Biochemist: The site on this target, the addiction module toxin RelE from Puniceicoccales, mixes helical, hydrophobic side chains with arginines, lysines and glutamates. How can an antibody Fv cover the greasy parts while satisfying the charges?

Target: MFTIYYDGEAETLIEELSAKARAEELNRDEKDLYRKIRKALQYLETNPRHPGLSSHEIDVLTEKYGVRIWESYLENKKAGARRMFWIYGPETKEITIVGIEKHPEPGRGFARVKLATKAIKRANDNQKRPKK

Starting Fv: VH: EVQLVESGGGLVQPGGSLRLSCAASGFDFDIYSMNWVRQAPGKGLEWVANIIDATGFEYYVDSVRGRFTISRDNAKNSLYLQMNSLRAEDTAVYYCARGKLNEFSIRDNILDYWGQGTLVTVSS VL: DIQMTQSPSTLSASVGDRVTITCRASQSISNYVAWYQQKPRKAPKLLIYKADELESGVPSRFSGSGSGTEFTLTISSLQPDDFATYYCQQYEDHLVTFGGGTKVEIK

Structure prediction before any mutation:
């Protein structure tokens, strides 16, 4: 099983939703998002290739950030379906979530996607280590 | 406020079937993973099965795989254990237990609330 | 399967004693350990999770430690309410396992 980490605004979102869940303060939309994120994370932890994630490497983001960037869907793939972006690493048996969309947004591509970079930078540094 | 109430235990012959129920209240049931844990008379705790909140995936101890089925009905705030092909060694108190929310890891089978249990006796 | 070996199986102690219970995992499980207290004819009660984090409402005389394969539960000054059976439990994966239990009895 993988260990899941969160970076940047994804970490902030996970912390906020988790605190509201413990306090029983999730509204209807927040509860829907919480459940969908939890489901995606449970699949990623056990099998990143699970069909329910519809995981794909995104070439344009991989080129931009210098590590392989993966996209998974938080819900059934349809127009505006919310996406989650993640990388393997920085270490073996780790996955880091580098972006989570809070709201449906039909008709977008990847041009406006802005990902957290702390784990990406560490993953890049690991690829440059002399020892294999 | 959090309550878990098991029911459906009783005396059954080897090879028979029982269905256990757990009624949950005082919390938002559908975001929690749920577990069955059993304890044979005078023995320790044995985890039996869980059902994961979001995926609905079911995991079982090897000794019950293929004989027991865990399920949940979120609309009724209820957890179930269908027990088929019962054996004498299945005799135990069966507990319903809630998995704690753990935002740092989905390794969240930390059992923070337990019911008082229901007794299943498998005897001829 | 990850096996949890708990020792001792029975422990006699007096009020005020420092009590230590040990649990060993058959493989490294990081800090994915919980501890439970169970009194006769009662359901277990969660004491500690993540090896060393106290559950809300649990007295501060309870503490946990360990990482990897070896974990301990310590009661710094045993109270009359603490005579019970204690279980460790791993949750490193979805297949949960418990230790065999340690019964703490009055000396």
């Amino acid at each position: 099983m993988f260990t899941i980490y969160y970076d940047g605004e994804a970490e902030t979102l996970i912390e906020e939703l988790s605190a509201k869940a413990r306090a029983e303060e999730l509204n209807r939309d927040e509860k829907d998002l919480y459940r969908k994120i939890r489901k995606a994370l449970q699949y990623l932890e056990t099998n990143p290739r699970h069909p329910g994630l519809s995981s794909h490497e995104i070439d344009v983001l991989t080129e931009k950030y210098g590590v392989r960037i993966w996209e998974s869907y938080l819900e059934n793939k349809k127009a505006g379906a919310r996406r989650m972006f993640w990388i393997y690493g920085p270490e073996t048996k780790e996955i880091t979530i580098v972006g989570i969309e809070k709201h449906p947004e039909p008709g977008r591509g990847f041009a406006r996607v802005k990902l957290a970079t702390k784990a990406i930078k560490r993953a890049n540094d690991n690829q440059k280590r002399p020892k294999k | 406020e959090v309550q878990l109430v098991e029911s459906g235990g009783g005396l059954v012959q080897p090879g028979g079937s029982l269905r256990l129920s757990c009624a949950a209240s005082g919390f938002d049931f559908d975001i929690y993973s749920m577990n069955w844990v059993r304890q044979a008379p005078g023995k320790g705790l044995e985890w039996v099965a869980n059902i994961i909140d979001a995926t609905g995936f079911e995991y079982y101890v090897d000794s019950v795989r293929g004989r027991f089925t865990i399920s949940r009905d979120n609309a009724k705030n209820s957890l179930y254990l269908q027990m088929n092909s019962l054996r004498a060694e299945d005799t135990a108190v069966y507990y319903c237990a809630r998995g704690k929310l753990n935002e740092f890891s989905i390794r969240d089978n930390i059992l923070d609330y337990w019911g008082q249990g229901t007794l299943v006796t498998v005897s001829s | 399967d990850i096996q949890m070996t708990q020792s001792p199986s029975t422990l006699s102690a007096s009020v005020g004693d420092r009590v230590t219970i040990t649990c060993r995992a058959s493989q490294s499980i990081s800090n994915y350990v919980a501890w439970y207290q169970q009194k006769p004819r009662k359901a277990p009660k969660l004491l500690i999770y993540k090896a060393d984090e106290l559950e809300s409402g649990v007295p501060s005389r309870f503490s946990g430690s360990g990482s990897g394969t070896e974990f301990t539960l310590t009661i710094s000054s045993l109270q009359p309410d603490d005579f019970a059976t204690y279980y460790c439990q791993q949750y490193e994966d979805h297949l949960v396992t418990f230790g065999g239990g340690t019964k703490v009895e009055i000396k």

Structural biologist: It starts with VH Asp28, Asp30 and Asp53 facing the target's Lys31, Arg35 and Arg38. All structures and binding effects here are computed by a predictive model, not measured. Numbering is sequential along each chain; binder residues carry VH or VL, and unlabelled ones are the target's.

Biochemist: What happens with VH p.Phe27Pro, p.Ser33Gly and p.Ala54Ser?

Structural biologist: That candidate is strongly disfavored by the calculation. The original residues only graze Glu24, Arg38 and Arg35, respectively, and the new complex cannot be placed reliably. Proline and glycine may disturb the CDR-H1 backbone, but contacts cannot tell us.

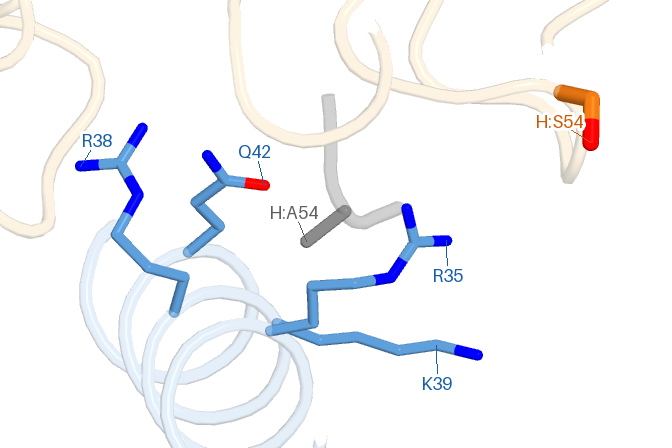
VH p.Ala54Ser is overlaid on the earlier pose near Arg35, Arg38, Lys39 and Gln42, with the old side chain gray, the new orange and target residues blue. Each close-up shows one of several predicted models, with close polar atoms joined by dashes; a bond that most other predictions lack is treated as absent in the text.

Biochemist: And VH p.Lys100Phe with p.Leu101Val?

Structural biologist: The pair outperforms the start in silico by a wide margin and becomes the working design. VH Lys100 has no lasting contact, whereas phenylalanine lies against Arg22, plausibly suiting arginine better than another positive charge does. VH residue 101 moves from Ala21 to Tyr34, and the CDR-H3 backbone gains hydrogen bonds to Tyr6 and Glu45. Neither change can claim sole credit.

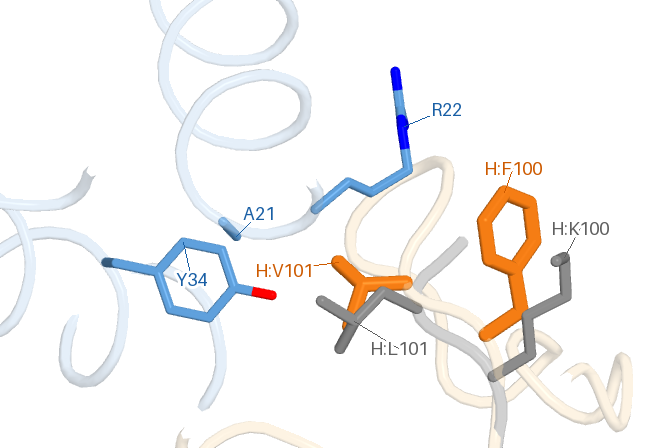
VH p.Lys100Phe and p.Leu101Val appear with Ala21, Arg22 and Tyr34.

Biochemist: What about adding a hydroxyl, VH p.Phe100Tyr?

Structural biologist: It is expected to hurt. The ring still meets Arg22, but VH Val101 shifts from Tyr34 to Arg38, and VH Asp108 loses its salt bridge to Arg38. The hydroxyl may displace the loop without finding a partner itself.

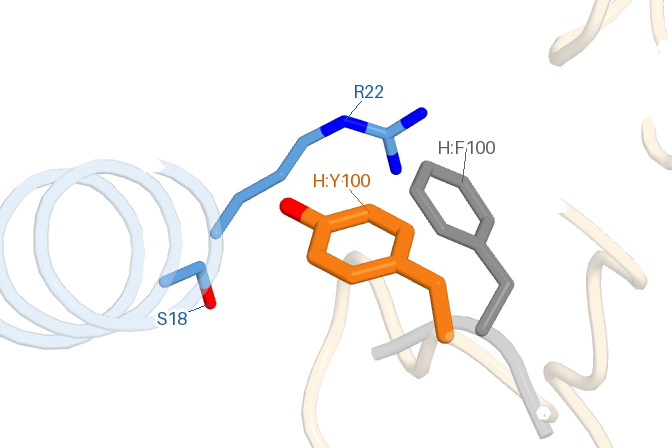
VH p.Phe100Tyr is shown beside Ser18 and Arg22.

Biochemist: Take VH p.Asp28Glu, p.Glu103Asp and p.Phe104Tyr.

Structural biologist: This is a poorer predicted binder. VH Phe104 nestles among Ile14, Leu17, Tyr34, Ile37 and Leu41, while tyrosine merely brushes other residues, perhaps because that pocket resists a hydroxyl. The new acids also approach like charges: VH Glu28 near Glu24, and VH Asp103 near Glu15.

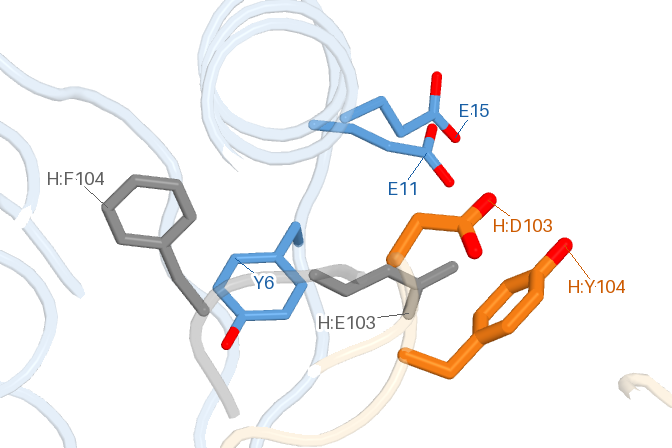
VH p.Phe104Tyr and p.Glu103Asp are drawn with Tyr6, Glu11 and Glu15, the old binder overlaid on the new pose.

Biochemist: How do VH p.Ala54Gly and p.Phe57Trp fare?

Structural biologist: They underperform in silico. Tryptophan keeps Tyr43 and reaches Thr46, but glycine gives up alanine's contacts with Arg38 and Lys39. VH Asp53 also loses its bonds to Arg38 and Gln42, suggesting a loosened CDR-H2.

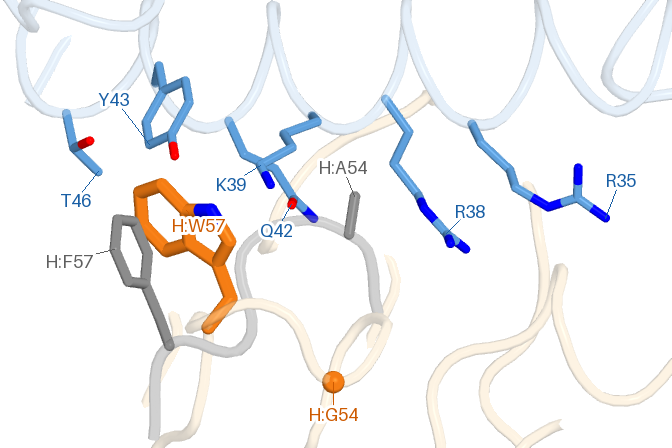
VH p.Ala54Gly and p.Phe57Trp are seen with Arg38, Lys39, Tyr43 and Thr46.

Biochemist: Consider VH p.Phe27Ser, p.Thr55Ser and p.Ile106Val.

Structural biologist: Together they are predicted to be harmful. VH Ser55 keeps threonine's hydrogen bonds to Gln42 but no longer rests against Lys39, Gln42 or Tyr43. VH Val106 loses isoleucine's contact with Gln42, and VH residue 27 skims Glu24 either way. Thinner packing is a likely cost.

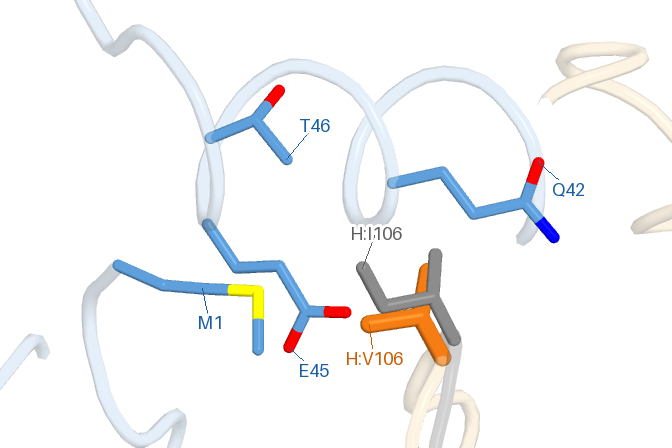
VH p.Ile106Val is pictured with Met1, Gln42, Glu45 and Thr46.

Biochemist: And VH p.Ile52Leu alone?

Structural biologist: It is expected to help, and joins the working design. Both isomers lean on Gln42; elsewhere, VH Arg107 gains a hydrogen bond to Thr3 and VH Val101 leaves Tyr34. Leucine's branching may fit better, though the contacts do not really explain the gain.

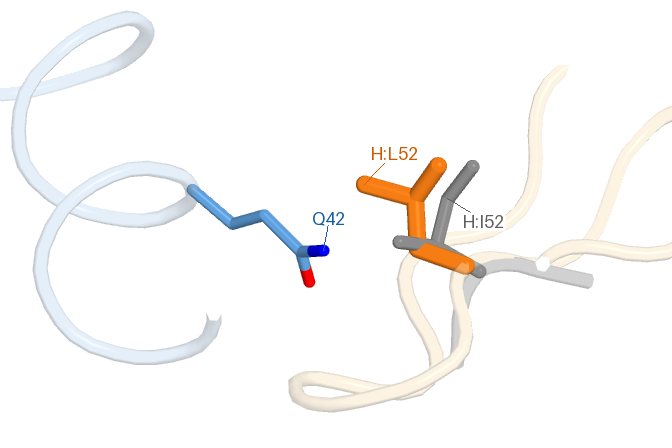
VH p.Ile52Leu is shown next to Gln42.

Biochemist: What of VH p.Leu52Ser, p.Phe57Leu and p.Ile106Val?

Structural biologist: The calculation disfavors them. Serine trades packing on Gln42 for a hydrogen bond, while VH Asp53 loses its own bond there. VH Leu57 abandons Tyr43. VH Val106 keeps Glu45 and adds Met1, apparently too little compensation.

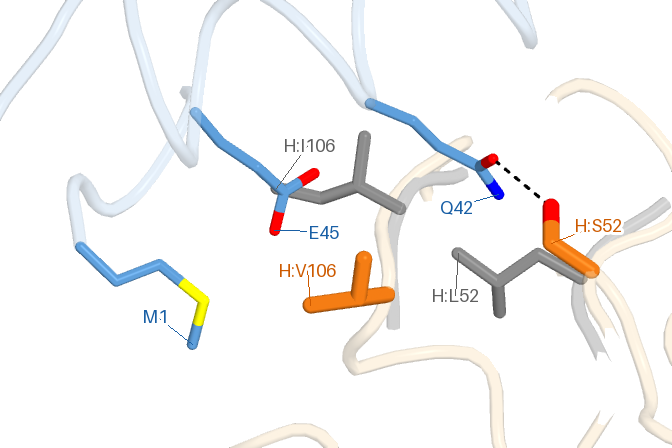
VH p.Leu52Ser and p.Ile106Val appear with Met1, Gln42 and Glu45, the old binder superimposed on the new pose.

Biochemist: Suppose we combine VH p.Ile31Leu with VL p.His94Tyr.

Structural biologist: That is predicted to be harmless but no real advance, so neither is kept. VH Leu31 retains Tyr34 and exchanges Ala21 and Lys31 for Arg35, while VH Asp30 loses its salt bridge to Lys31. Either VL ring touches Met1. Gains and losses seem to cancel.

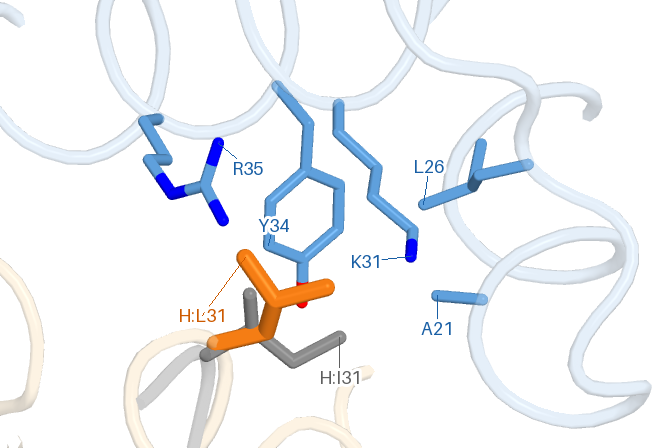
VH p.Ile31Leu is drawn among Ala21, Lys31, Tyr34 and Arg35.

Biochemist: How about VH p.Ala54Leu and p.Asn102Ser?

Structural biologist: They give a far poorer predicted binder. Leucine keeps Lys39 but meets Arg35 instead of Arg38, and serine loses VH Asn102's backbone hydrogen bond to Ser18. CDR-H1 also loses bonds to Glu24 and Lys31. Leucine may be too bulky against this helix.

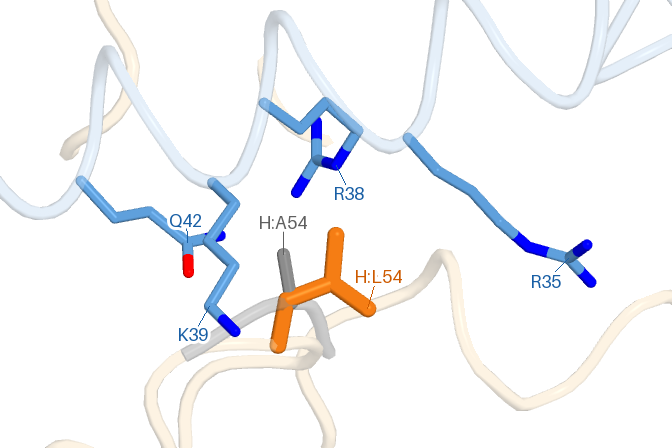
VH p.Ala54Leu is displayed with Arg35, Arg38, Lys39 and Gln42.

Biochemist: What do VH p.Asp28Lys and VL p.Tyr49Lys do?

Structural biologist: They are expected to hurt. Reversing the VH charge removes the salt bridge to Lys31. The VL lysine loses tyrosine's faint contact with Arg22, and VL Glu55's salt bridge to Arg22 disappears. Added positive charge probably suits these basic neighbors badly.

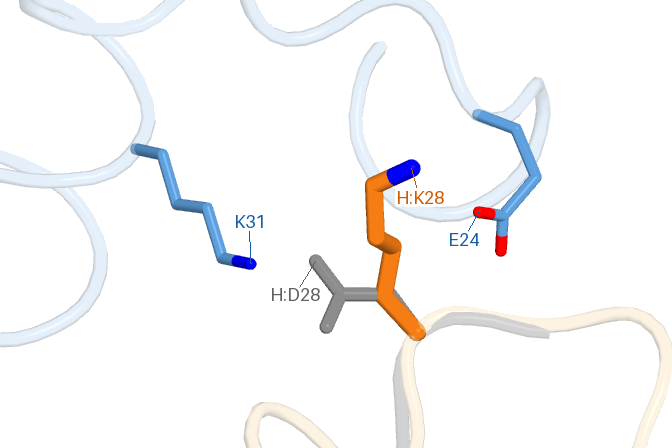
VH p.Asp28Lys is shown with Glu24 and Lys31.

Biochemist: Now VH p.Ile31Ala and p.Leu52Tyr, with VL p.Asp93Ile?

Structural biologist: This candidate underperforms badly in silico. Alanine holds Tyr34 but surrenders Ala21 and Lys31, and VH Asp30's bridge to Lys31 goes. Tyrosine keeps Gln42 and adds a hydrogen bond to Glu45; neither VL residue makes steady contact. Lost CDR-H1 packing may contribute, but the size of the drop is unexplained.

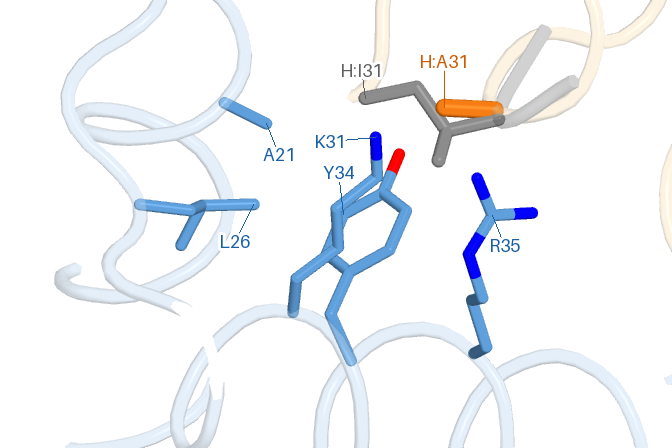
VH p.Ile31Ala is seen with Ala21, Lys31, Tyr34 and Arg35.

Biochemist: And VH p.Ile31Leu, p.Phe104Met and p.Ser105Arg?

Structural biologist: The calculation favors them, and all three enter the working design. VH Phe104 has no stable contact in the preceding design's model, whereas methionine settles among Ile14, Leu17, Tyr34, Ile37 and Arg38, its backbone hydrogen-bonding to Tyr6 and Ser18. VH Leu31 covers Tyr34 and Arg35, and VH Arg105 only grazes Arg38, where serine made no contact. Methionine's flexibility may suit the pocket, though its contribution is not isolated.

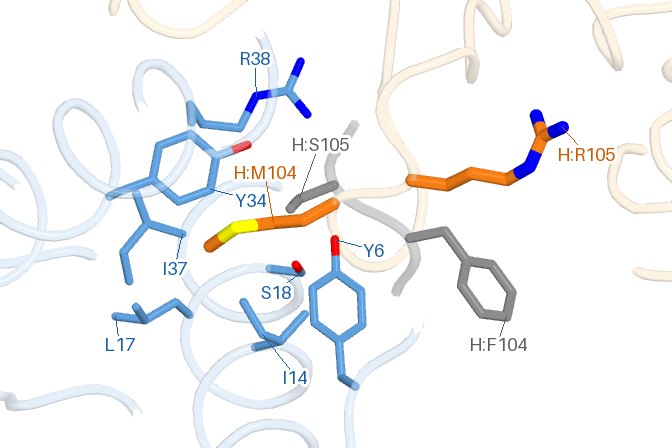
VH p.Phe104Met and p.Ser105Arg appear with Tyr6, Ile14, Leu17, Ser18, Tyr34, Ile37 and Arg38.

Biochemist: What about VH p.Asp53Trp?

Structural biologist: It is predicted to be very harmful. Tryptophan contacts Arg38 and still hydrogen-bonds to Gln42, but the salt bridge to Arg38 is gone. VH Ala54 and Thr55 also lose Lys39, so both lost charge and added bulk probably matter.

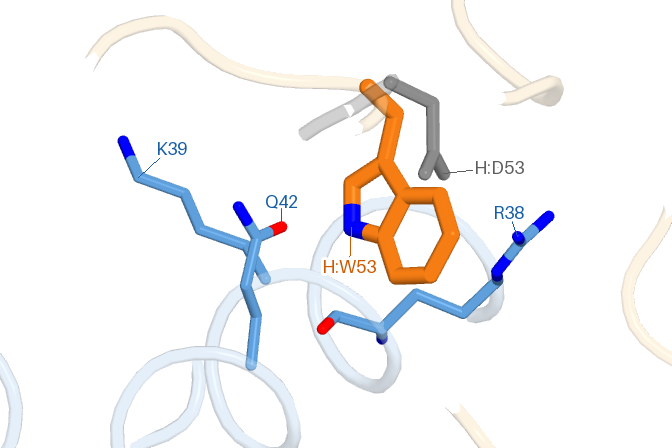
VH p.Asp53Trp is pictured with Arg38, Lys39 and Gln42.

Biochemist: And VH p.Asn102Glu with VL p.Asp52Ser?

Structural biologist: Predicted binding is essentially unchanged, and the working design stays. Neither position steadily touches the target before or after, which probably explains the indifference.

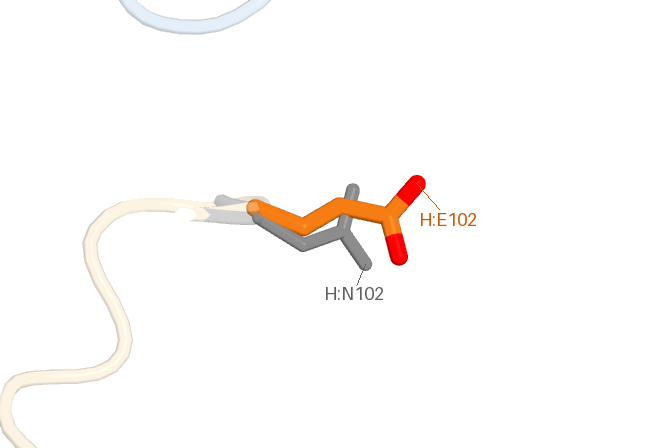
VH p.Asn102Glu is shown with no target residue near enough to draw.

Biochemist: Which design comes out best overall?

Structural biologist: The one carrying VH p.Ile31Leu, p.Ile52Leu, p.Lys100Phe, p.Leu101Val, p.Phe104Met and p.Ser105Arg. It is a far better predicted binder than the start, with a confidently modelled interface.

Final Fv: VH: EVQLVESGGGLVQPGGSLRLSCAASGFDFDLYSMNWVRQAPGKGLEWVANILDATGFEYYVDSVRGRFTISRDNAKNSLYLQMNSLRAEDTAVYYCARGFVNEMRIRDNILDYWGQGTLVTVSS VL: DIQMTQSPSTLSASVGDRVTITCRASQSISNYVAWYQQKPRKAPKLLIYKADELESGVPSRFSGSGSGTEFTLTISSLQPDDFATYYCQQYEDHLVTFGGGTKVEIK

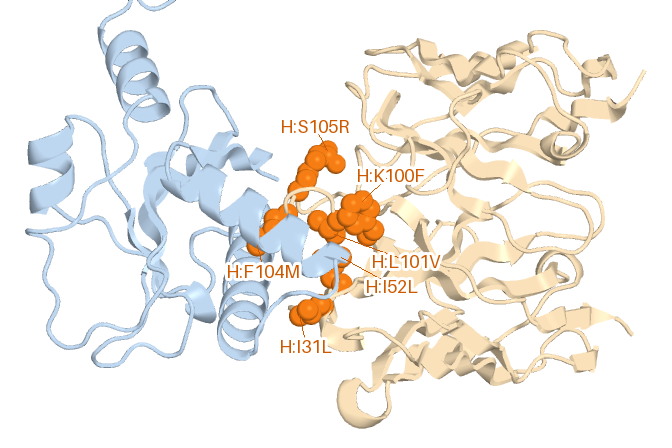
The whole final complex shows the target in pale blue, the binder in pale orange and side chains differing from the start as orange spheres.

Biochemist: So what does this target want?

Structural biologist: The predictions favor hydrophobic CDR-H3 side chains: VH Met104 in the pocket around Ile14, Leu17 and Ile37, Phe100 of VH against Arg22, and VH Ile106 along Leu41 and Gln42. They favor acids opposite the basic residues, especially VH Asp53 at Arg38, along with VH Asp28 at Lys31, VH Asp30 at Arg35 and VL Glu55 at Arg22. CDR-H2 fits best with leucine at VH 52, a small alanine at 54, threonine at 55 and phenylalanine at 57, covering the helix from Arg38 to Tyr43.

They disfavor tyrosine at VH 100 and tryptophan at VH 53. With less certainty, since these changes come in combinations, they also argue against a hydroxyl at VH 104, bulk at VH 54, trimming the packing side chains, and lysines facing Lys31 or Arg22.